# Mutations at a nanobody's interface with 5-formyltetrahydrofolate cyclo-ligase

## The starting design

The starting design was a 121-residue nanobody set against 5-formyltetrahydrofolate cyclo-ligase from Desulfonauticus.

Target sequence: MDKKKLRQHLLNLRQSLSLKEVKSKSNKITSHILKNFSLIKNSKIFLYVPIRNEVDTWPLIFYCWENHIKTYFPRCEQVPGKMYFYLVQQKSELSPGKFGILEPSKKCPIFSGTPPQIIFLPGVGFDLRKYRLGYGGGYYDRFLNKPIFQKSILVGLAFNFQIVKSLPIEEWDKKMHFIVTENKIF

Starting binder sequence: EVQLVESGGGLVQPGGSLRLSCAASGRTFSFYIMGWFRQAPGKGRELVASITGDGIITYYPDSVEGRFTISRDNAKRMVYLQMNSLRAEDTAVYYCAAVLLEGGVPVFVYWGQGTQVTVSS

Predicted starting complex, target first:
């Protein structure tokens, strides 16, 4: 199955999940994260605001804010354009952007300085080797290839059905250190 | 996997109105955020309107807010841009676009071929 057909198949499956199923599975994913990763006060974590039945990161986001963990979220200034990450410390600092999706407000500081401890990534699919299948635009792959992120732990967040045996791999595809599903950590 | 065909462009006088249409083909039309971009000669493409898949949330830059209105009909797979109070600086090729976001990042955009709008006395 080529990448394009596989993306469409996995997106259809994800979209078929009810809101209850997304929340239930995502709570289990958050529990696995909190049990198995030591999230350190004042450390930096890259996250995303979930859309379209992506793993619901809100429980993890609120945990981070309550525990004084610095959380950074992506925004693109142009379409197409470069992706940057911005510090968000409370929900009111997110506002609808150019496409009506919550993103860091203009006042949020851009990421700088020491690298994040962990980068949590969405994806369309992942394989057993921990390669990530995105939409093919290369935004995350290009961003993560920057030297500053070489020591950051890459964690893919997925529902179990998004794990496939093997993905067709391109030279630029990025490998995760871990994948967390509702069932287990890979 | 989506094809987009724009129509409705043309010549119009300043202060006039024009309605652009975009016909989409392919499955899952309501999955896409739809947008209208424009490109004046010698300039880059700029977003002038966007609308979420459910049709509830719209965005307009200051340059067109109050004058342009985007809408969509998911049953007919159509996107519309109503342009009122047109000005000479609105002259451009207008493109329909289907946008995919993942984790707040625009990861892919499908483009139509564009339709010319000319505002001239």
């Amino acid at each position: 199955m080529d990448k394009k057909k596989l993306r469409q198949h996995l997106l259809n499956l994800r979209q078929s999940l009810s809101l209850k199923e997304v929340k239930s599975k995502s709570n289990k994913i958050t529990s696995h994260i909190l049990k198995n990763f030591s999230l350190i006060k004042n450390s930096k974590i890259f996250l995303y605001v979930p859309i379209r039945n992506e793993v619901d990161t809100w429980p993890l986001i609120f945990y981070c804010w309550e525990n004084h963990i610095k959380t950074y979220f992506p925004r693109c200034e142009q379409v197409p354009g470069k992706m940057y990450f911005y510090l968000v410390q409370q929900k009111s600092e997110l506002s609808p952007g150019k496409f009506g999706i919550l993103e860091p407000s203009k006042k949020c500081p851009i990421f700088s300085g020491t690298p994040p401890q962990i980068i949590f990534l969405p994806g369309v699919g992942f394989d057993l080797r921990k390669y990530r299948l995105g939409y093919g635009g290369g935004y995350y792959d290009r961003f993560l290839n920057k030297p500053i992120f070489q020591k950051s732990i890459l964690v893919g967040l997925a529902f179990n059905f998004q794990i496939v045996k093997s993905l067709p791999i391109e030279e630029w595809d990025k490998k995760m250190h871990f994948i967390v599903t509702e069932n287990k950590i890979f | 996997e989506v094809q987009l065909v724009e129509s409705g462009g043309g010549l119009v006088q300043p202060g006039g109105s024009l309605r652009l249409s975009c016909a989409a083909s392919g499955r899952t039309f309501s999955f896409y955020i739809m947008g209208w971009f424009r490109q004046a000669p010698g300039k880059g493409r700029e977003l002038v309107a966007s609308i979420t898949g459910d049709g509830i949330i719209t965005y307009y830059p200051d340059s067109v807010e109050g004058r342009f209105t985007i809408s969509r009909d998911n049953a007919k797979r159509m996107v519309y841009l109503q342009m009122n109070s047109l000005r000479a600086e609105d002259t451009a090729v207008y493109y329909c676009a289907a946008v995919l976001l993942e984790g707040g990042v625009p990861v892919f955009v499908y483009w139509g071929q564009g339709t010319q709008v000319t505002v001239s006395s």

Numbering runs sequentially along each chain, not by an antibody scheme. All structures and outcomes here are computed predictions, not laboratory measurements.

The binder's CDR3 supplied much of the interface: L100, E102 and V107 lay against target Y135, L101 met target I51 and I101, and the G103 backbone hydrogen-bonded to target E54. In CDR1, F31 rested on target L11, Q15 and R52. CDR2 and nearby framework covered target K98 to G100. Each trial mutated the reference, the best design up to that point.

## Trial 1: S to T at position 50 and Y to Q at position 59

Introduced into CDR2, these mutations left predicted affinity about the same. T50 still touched target F99 but lacked the serine's hydrogen bond to the target K98 backbone. Q59 traded the tyrosine's packing on K98 for a hydrogen bond to the target G100 backbone. Gains and losses may have cancelled, and the reference stood.

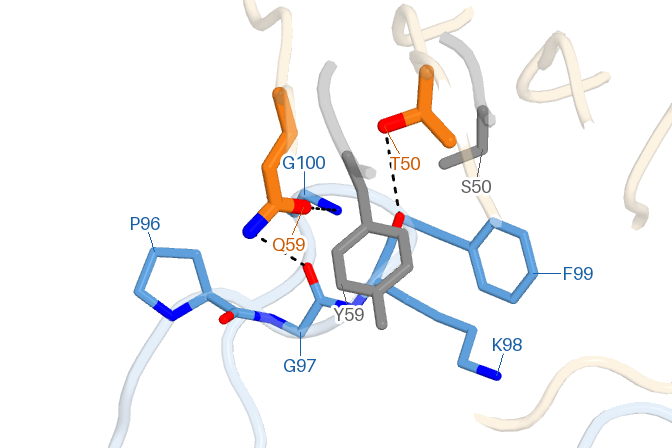
Positions 50 (S to T) and 59 (Y to Q) near target K98, F99 and G100, with old side chains gray, new ones orange and target residues blue. These views use one predicted model apiece and draw its polar contacts as dashes; the description keeps to bonds found in a majority of the models.

## Trial 2: L to I at position 101

With this CDR3 mutation, the modelled complex appeared more stable than the reference. Isoleucine kept the contacts with target I51 and I101, and its backbone hydrogen-bonded to target R52. Binder G103 also gained a backbone hydrogen bond to target Y140, and binder F31 reached target Y135. Branching next to the backbone may have steadied the loop. The variant became the reference.

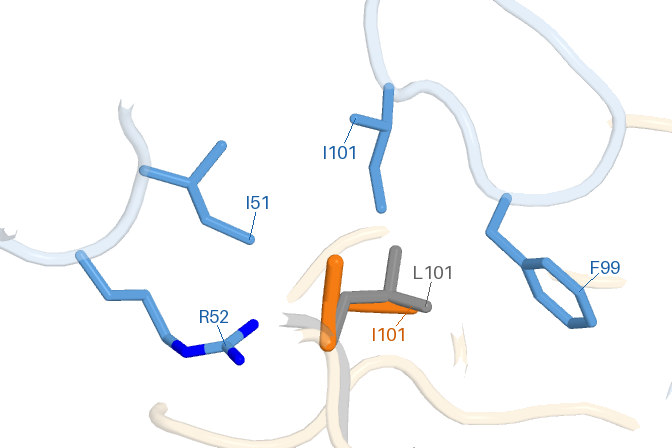
L to I at position 101, with target I51, R52, F99 and I101.

## Trial 3: T to D at position 28

In predicted binding, this CDR1 variant had the advantage over the reference. Threonine had only grazed target N12, whereas aspartate hydrogen-bonded to target Q8 on the same helix. A carboxylate readily accepts a bond from a glutamine amide, which probably explains the gain. D28 was carried forward.

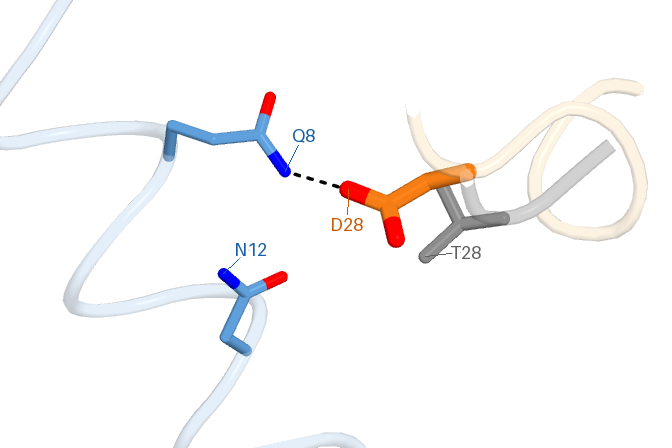
T to D at position 28, with target Q8 and N12.

## Trial 4: I to L at position 101

Restoring leucine was predicted to be detrimental to binding. It still packed on target I51 and I101 and made a backbone hydrogen bond to target R52, so that bond was not peculiar to isoleucine. However, the bond between binder G103 and target Y140 disappeared, suggesting an effect on loop shape. I101 stayed in the binder.

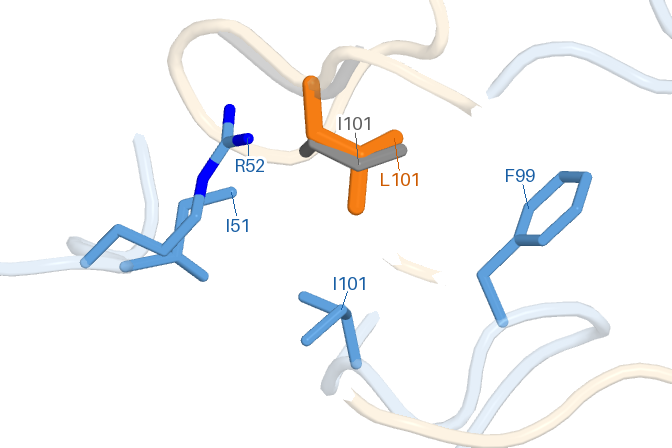
I to L at position 101, beside target I51, R52, F99 and I101.

## Trial 5: L to W at position 100 and I to N at position 101

Together, these CDR3 mutations compromised predicted affinity. Tryptophan extended the leucine's contact with target Y135 to L11 and R52, while binder F31 lost target L11. Asparagine remained against target I51 and I101, placing a polar amide on a hydrophobic patch. Crowding or poor polar burial could have been responsible, but the trial did not separate them. Neither mutation was kept.

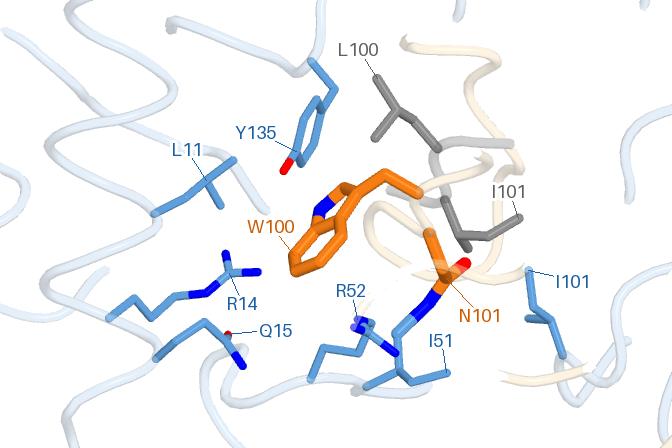
Positions 100 (L to W) and 101 (I to N), with target L11, I51, R52, I101 and Y135.

## Trial 6: I to T at position 33 and I to L at position 101

Carrying both mutations, the complex appeared less stable than the reference in the model. T33, in CDR1, still touched target F99. Binder L101 added target R52 and F99 to its neighbours, but binder G103 again lost its bond to target Y140. Leucine alone had already fared worse, so the threonine's effect remained unclear. The reference was retained.

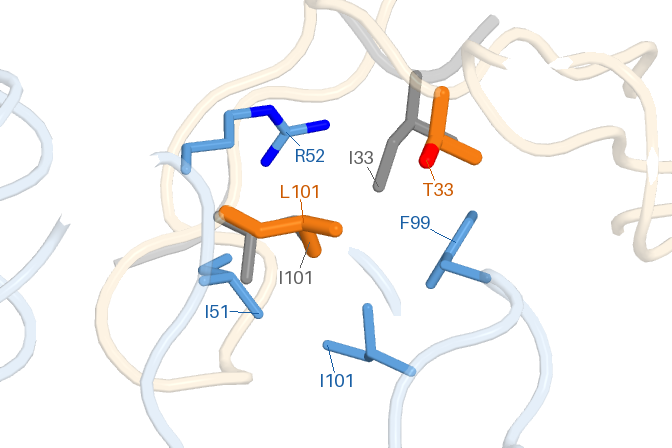
Positions 33 (I to T) and 101 (I to L), with target I51, R52, F99 and I101.

## Trial 7: P to V at position 106

Against the reference, the predicted advantage in binding went to this CDR3 variant. Proline had packed on target C76, V79 and F99. Valine kept F99, reached target P80 and formed a backbone-to-backbone hydrogen bond with target G81. Binder framework residues also engaged target Q78, F37 by packing and R45 through a backbone hydrogen bond. Removing the proline ring frees a backbone NH and may have let the loops fit more closely. V106 joined the reference.

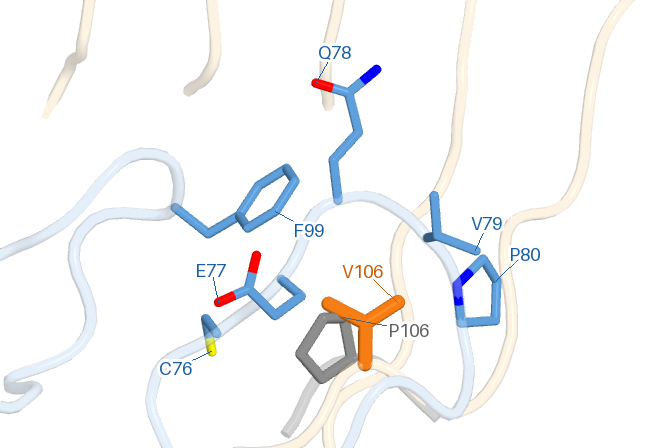
P to V at position 106, with target C76, Q78, V79, P80 and F99.

## Trial 8: V to A at position 106

Shortening this side chain was predicted to harm binding. Alanine touched only target F99, losing P80 and the G81 bond, and the framework contacts with target Q78 vanished. Since alanine also has a backbone NH, valine's benefit probably depended on its branched, hydrophobic bulk. V106 was kept.

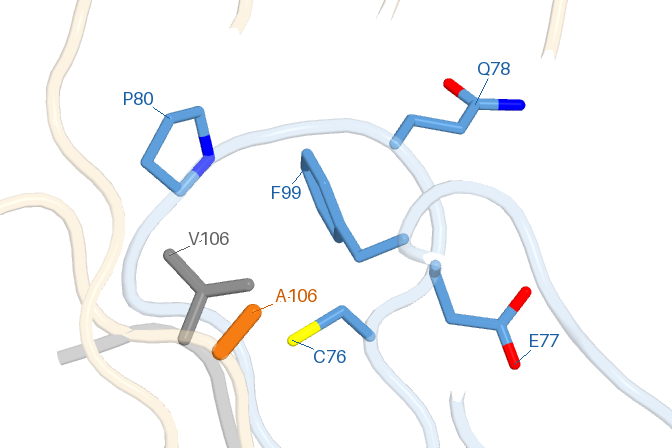
V to A at position 106, with target Q78, P80 and F99.

## Trial 9: Y to M at position 59 and G to A at position 104

This pair severely compromised predicted affinity. In the reference, Y59 of CDR2 lay on target K98, and G104 of CDR3 brushed target V49 and P74 to C76. The variant could not be placed reliably on the target, so its contacts offered no explanation and neither mutation could be singled out. Both were discarded.

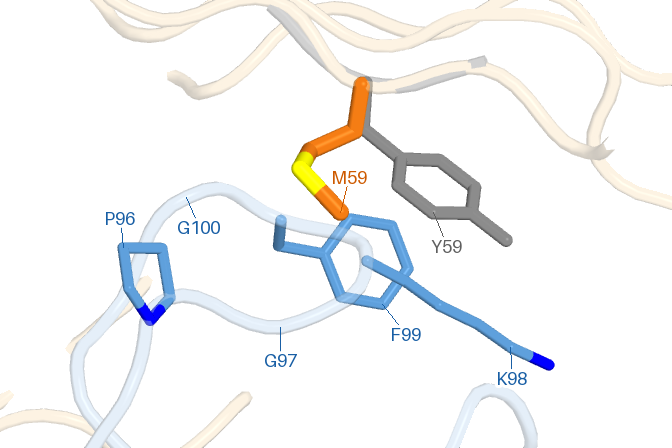
Y to M at position 59, with the variant laid onto the earlier design's pose near target K98, F99 and G100.

## Trial 10: F to Y at position 31

With tyrosine in CDR1, the modelled complex appeared about as stable as the reference. The ring still packed on target L11, Q15 and R52, although the Y135 contact and the backbone hydrogen bond to R52 were lost. Those interactions apparently contributed little. F31 remained.

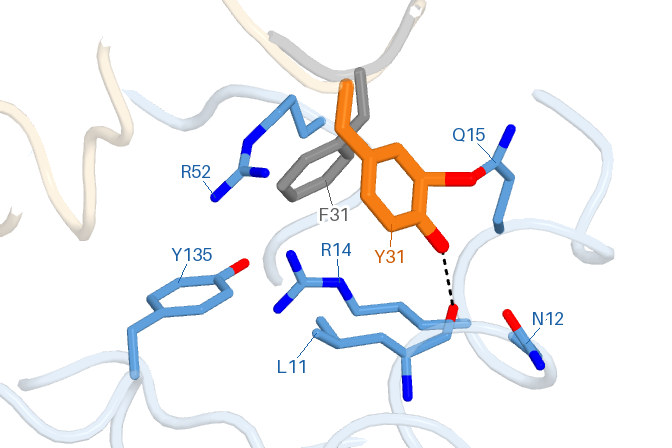
F to Y at position 31, with target L11, Q15, R52 and Y135.

## Trial 11: G to L at position 103

In predicted binding, the reference held a large advantage over this CDR3 variant. The glycine backbone had hydrogen-bonded to target E54 and Y140. Leucine replaced those bonds with packing on target Y48, P122 and Y140. Binder E102 also lost its backbone bond to target Y140, and binder R45 its bond to target Q78. The added bulk probably displaced the loop, and the mutation was dropped.

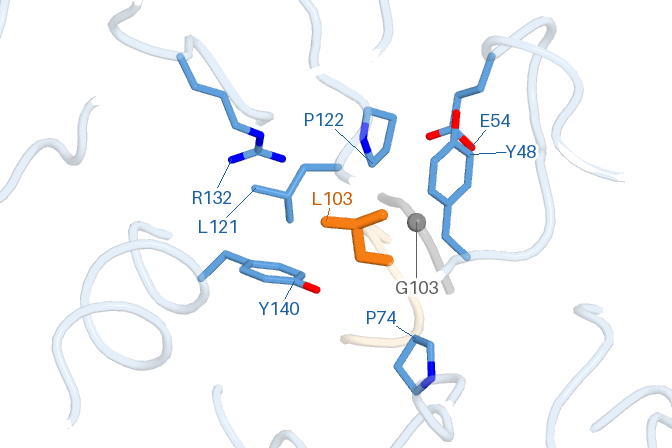
G to L at position 103, with target Y48, E54, P122 and Y140.

## Trial 12: G to S at position 103

Serine at this position was predicted to be strongly detrimental to binding. It packed on target Y48 and P122 and hydrogen-bonded to target E54, but the backbone bonds from binder positions 102 and 103 to target Y140 were gone. Even a small side chain seemed to disturb the loop, suggesting a need for glycine's size or backbone freedom. G103 was retained.

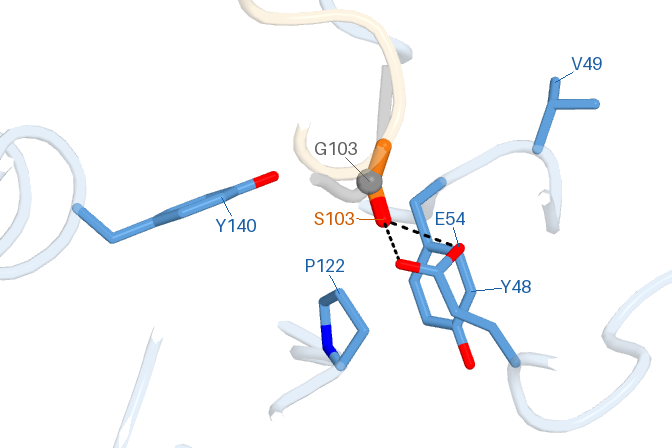
G to S at position 103, with target Y48, E54, P122 and Y140.

## Trial 13: F to E at position 31

Glutamate in CDR1 roughly conserved predicted affinity. It gave up target L11, Q15 and Y135 but kept the packing and backbone hydrogen bond with target R52. An acid beside that arginine may have offset the lost surface, although no salt bridge appeared. Taken with the tyrosine result, this suggested a tolerant position. The reference did not change.

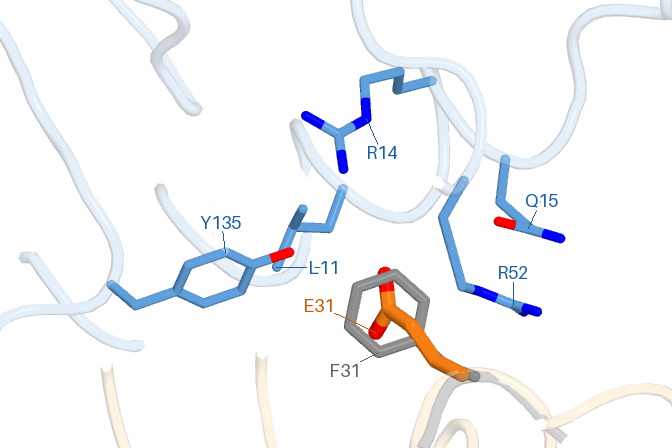
F to E at position 31, with target L11, Q15, R52 and Y135.

## Trial 14: Y to M at position 59

Carrying this CDR2 mutation alone, the modelled complex appeared far less stable than the reference. Methionine left target K98 for P96 and G100, and binder F37 and R45 lost target Q78. The tyrosine ring, lying along the lysine, may have helped orient the binder. Glutamine had been tolerated alongside T50, perhaps because it supplied a hydrogen bond that methionine did not. Y59 stayed, and since methionine alone could account for trial 9, the effect of A104 remained unknown.

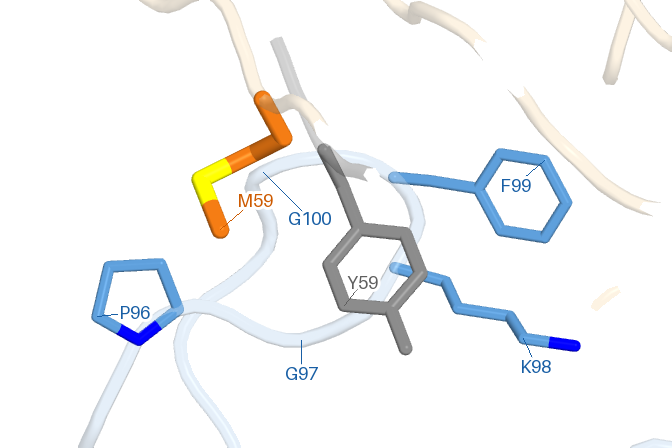
Y to M at position 59, with target P96, K98 and G100.

## Trial 15: G to K at position 103

Predicted binding favored the reference over this variant by a wide margin. No trustworthy binding geometry emerged, so the fate of the glycine's bonds to target E54 and Y140 could not be read. Lysine might in principle pair with E54, but the outcome agreed with leucine and serine in suggesting that a side chain did not fit. It was not adopted.

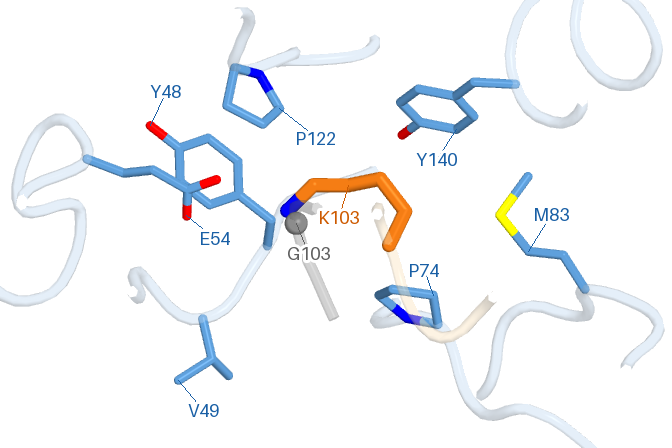
G to K at position 103, with target Y48, E54, P122 and Y140.

## Trial 16: I to M at position 101

Applied to this binder, methionine was predicted to be very damaging to binding. Isoleucine in the current reference packed on target I51, C76 and F99. Methionine instead touched target I101, with a backbone hydrogen bond to target R52, and the framework contacts with target Q78 were lost. Hydrophobicity alone seemed insufficient, as a flexible chain may brace the loop less well. Isoleucine was kept.

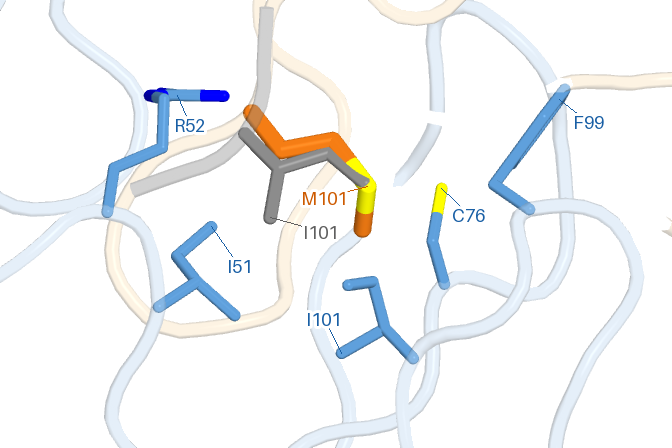
I to M at position 101, with target I51, R52, C76, F99 and I101.

## Trial 17: I to V at position 33 and L to F at position 100

Introduced together, these mutations improved predicted affinity. V33, in CDR1, kept target F99 but lost target I101. F100, in CDR3, spanned target L11, R52 and Y135, where leucine had reached only Y135. This broader packing plausibly outweighed binder E102 losing target Y140 and approaching the like-charged target E54, although neither mutation was tested alone. Tryptophan had reached the same residues in trial 5, but in combination with N101. Both mutations were carried forward.

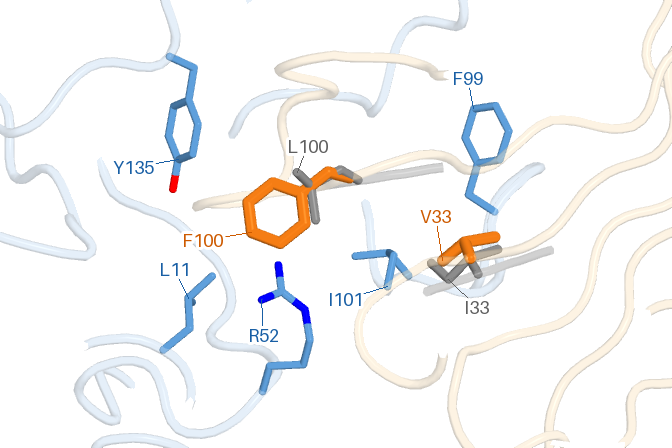
Positions 33 (I to V) and 100 (L to F), with target L11, R52, F99, I101 and Y135.

## The final design

The best design came from trial 17 and carried D28, V33, F100, I101 and V106. It had a confidently modelled interface and was predicted to bind far better than the start.

Final binder sequence: EVQLVESGGGLVQPGGSLRLSCAASGRDFSFYVMGWFRQAPGKGRELVASITGDGIITYYPDSVEGRFTISRDNAKRMVYLQMNSLRAEDTAVYYCAAVFIEGGVVVFVYWGQGTQVTVSS

Binder E102 formed salt bridges with target R14 and R52, and binder E1 with target K4. The earlier bonds to target Q8, G81 and Y140 were not evident in this model, so explanations resting on them remain tentative.

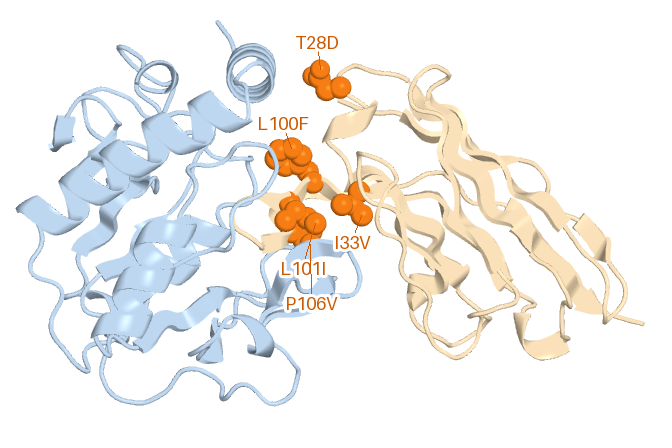
The whole final complex, with the target pale blue, the binder pale orange and side chains that differ from the start as orange spheres.

## What the target wants from a binder

The predictions favored an interface carried by the binder's CDR3: isoleucine at 101 against target I51, C76 and F99, glycine at 103 beside target E54, and valine at 106 against target P80 and F99. Phenylalanine at 100, covering target L11, R52 and Y135, was favored together with valine at 33. Outside CDR3, they favored aspartate at 28 and keeping tyrosine at 59 against target K98, while position 31 accepted aromatic or acidic side chains.

The predictions argued against every side chain tried at binder position 103, leucine or methionine at 101, proline or alanine at 106, and methionine at 59. Loss of framework contact with target Q78 often accompanied weaker predicted binding. Overall, they favored compact, branched hydrophobic residues flanking an unobstructed glycine in CDR3.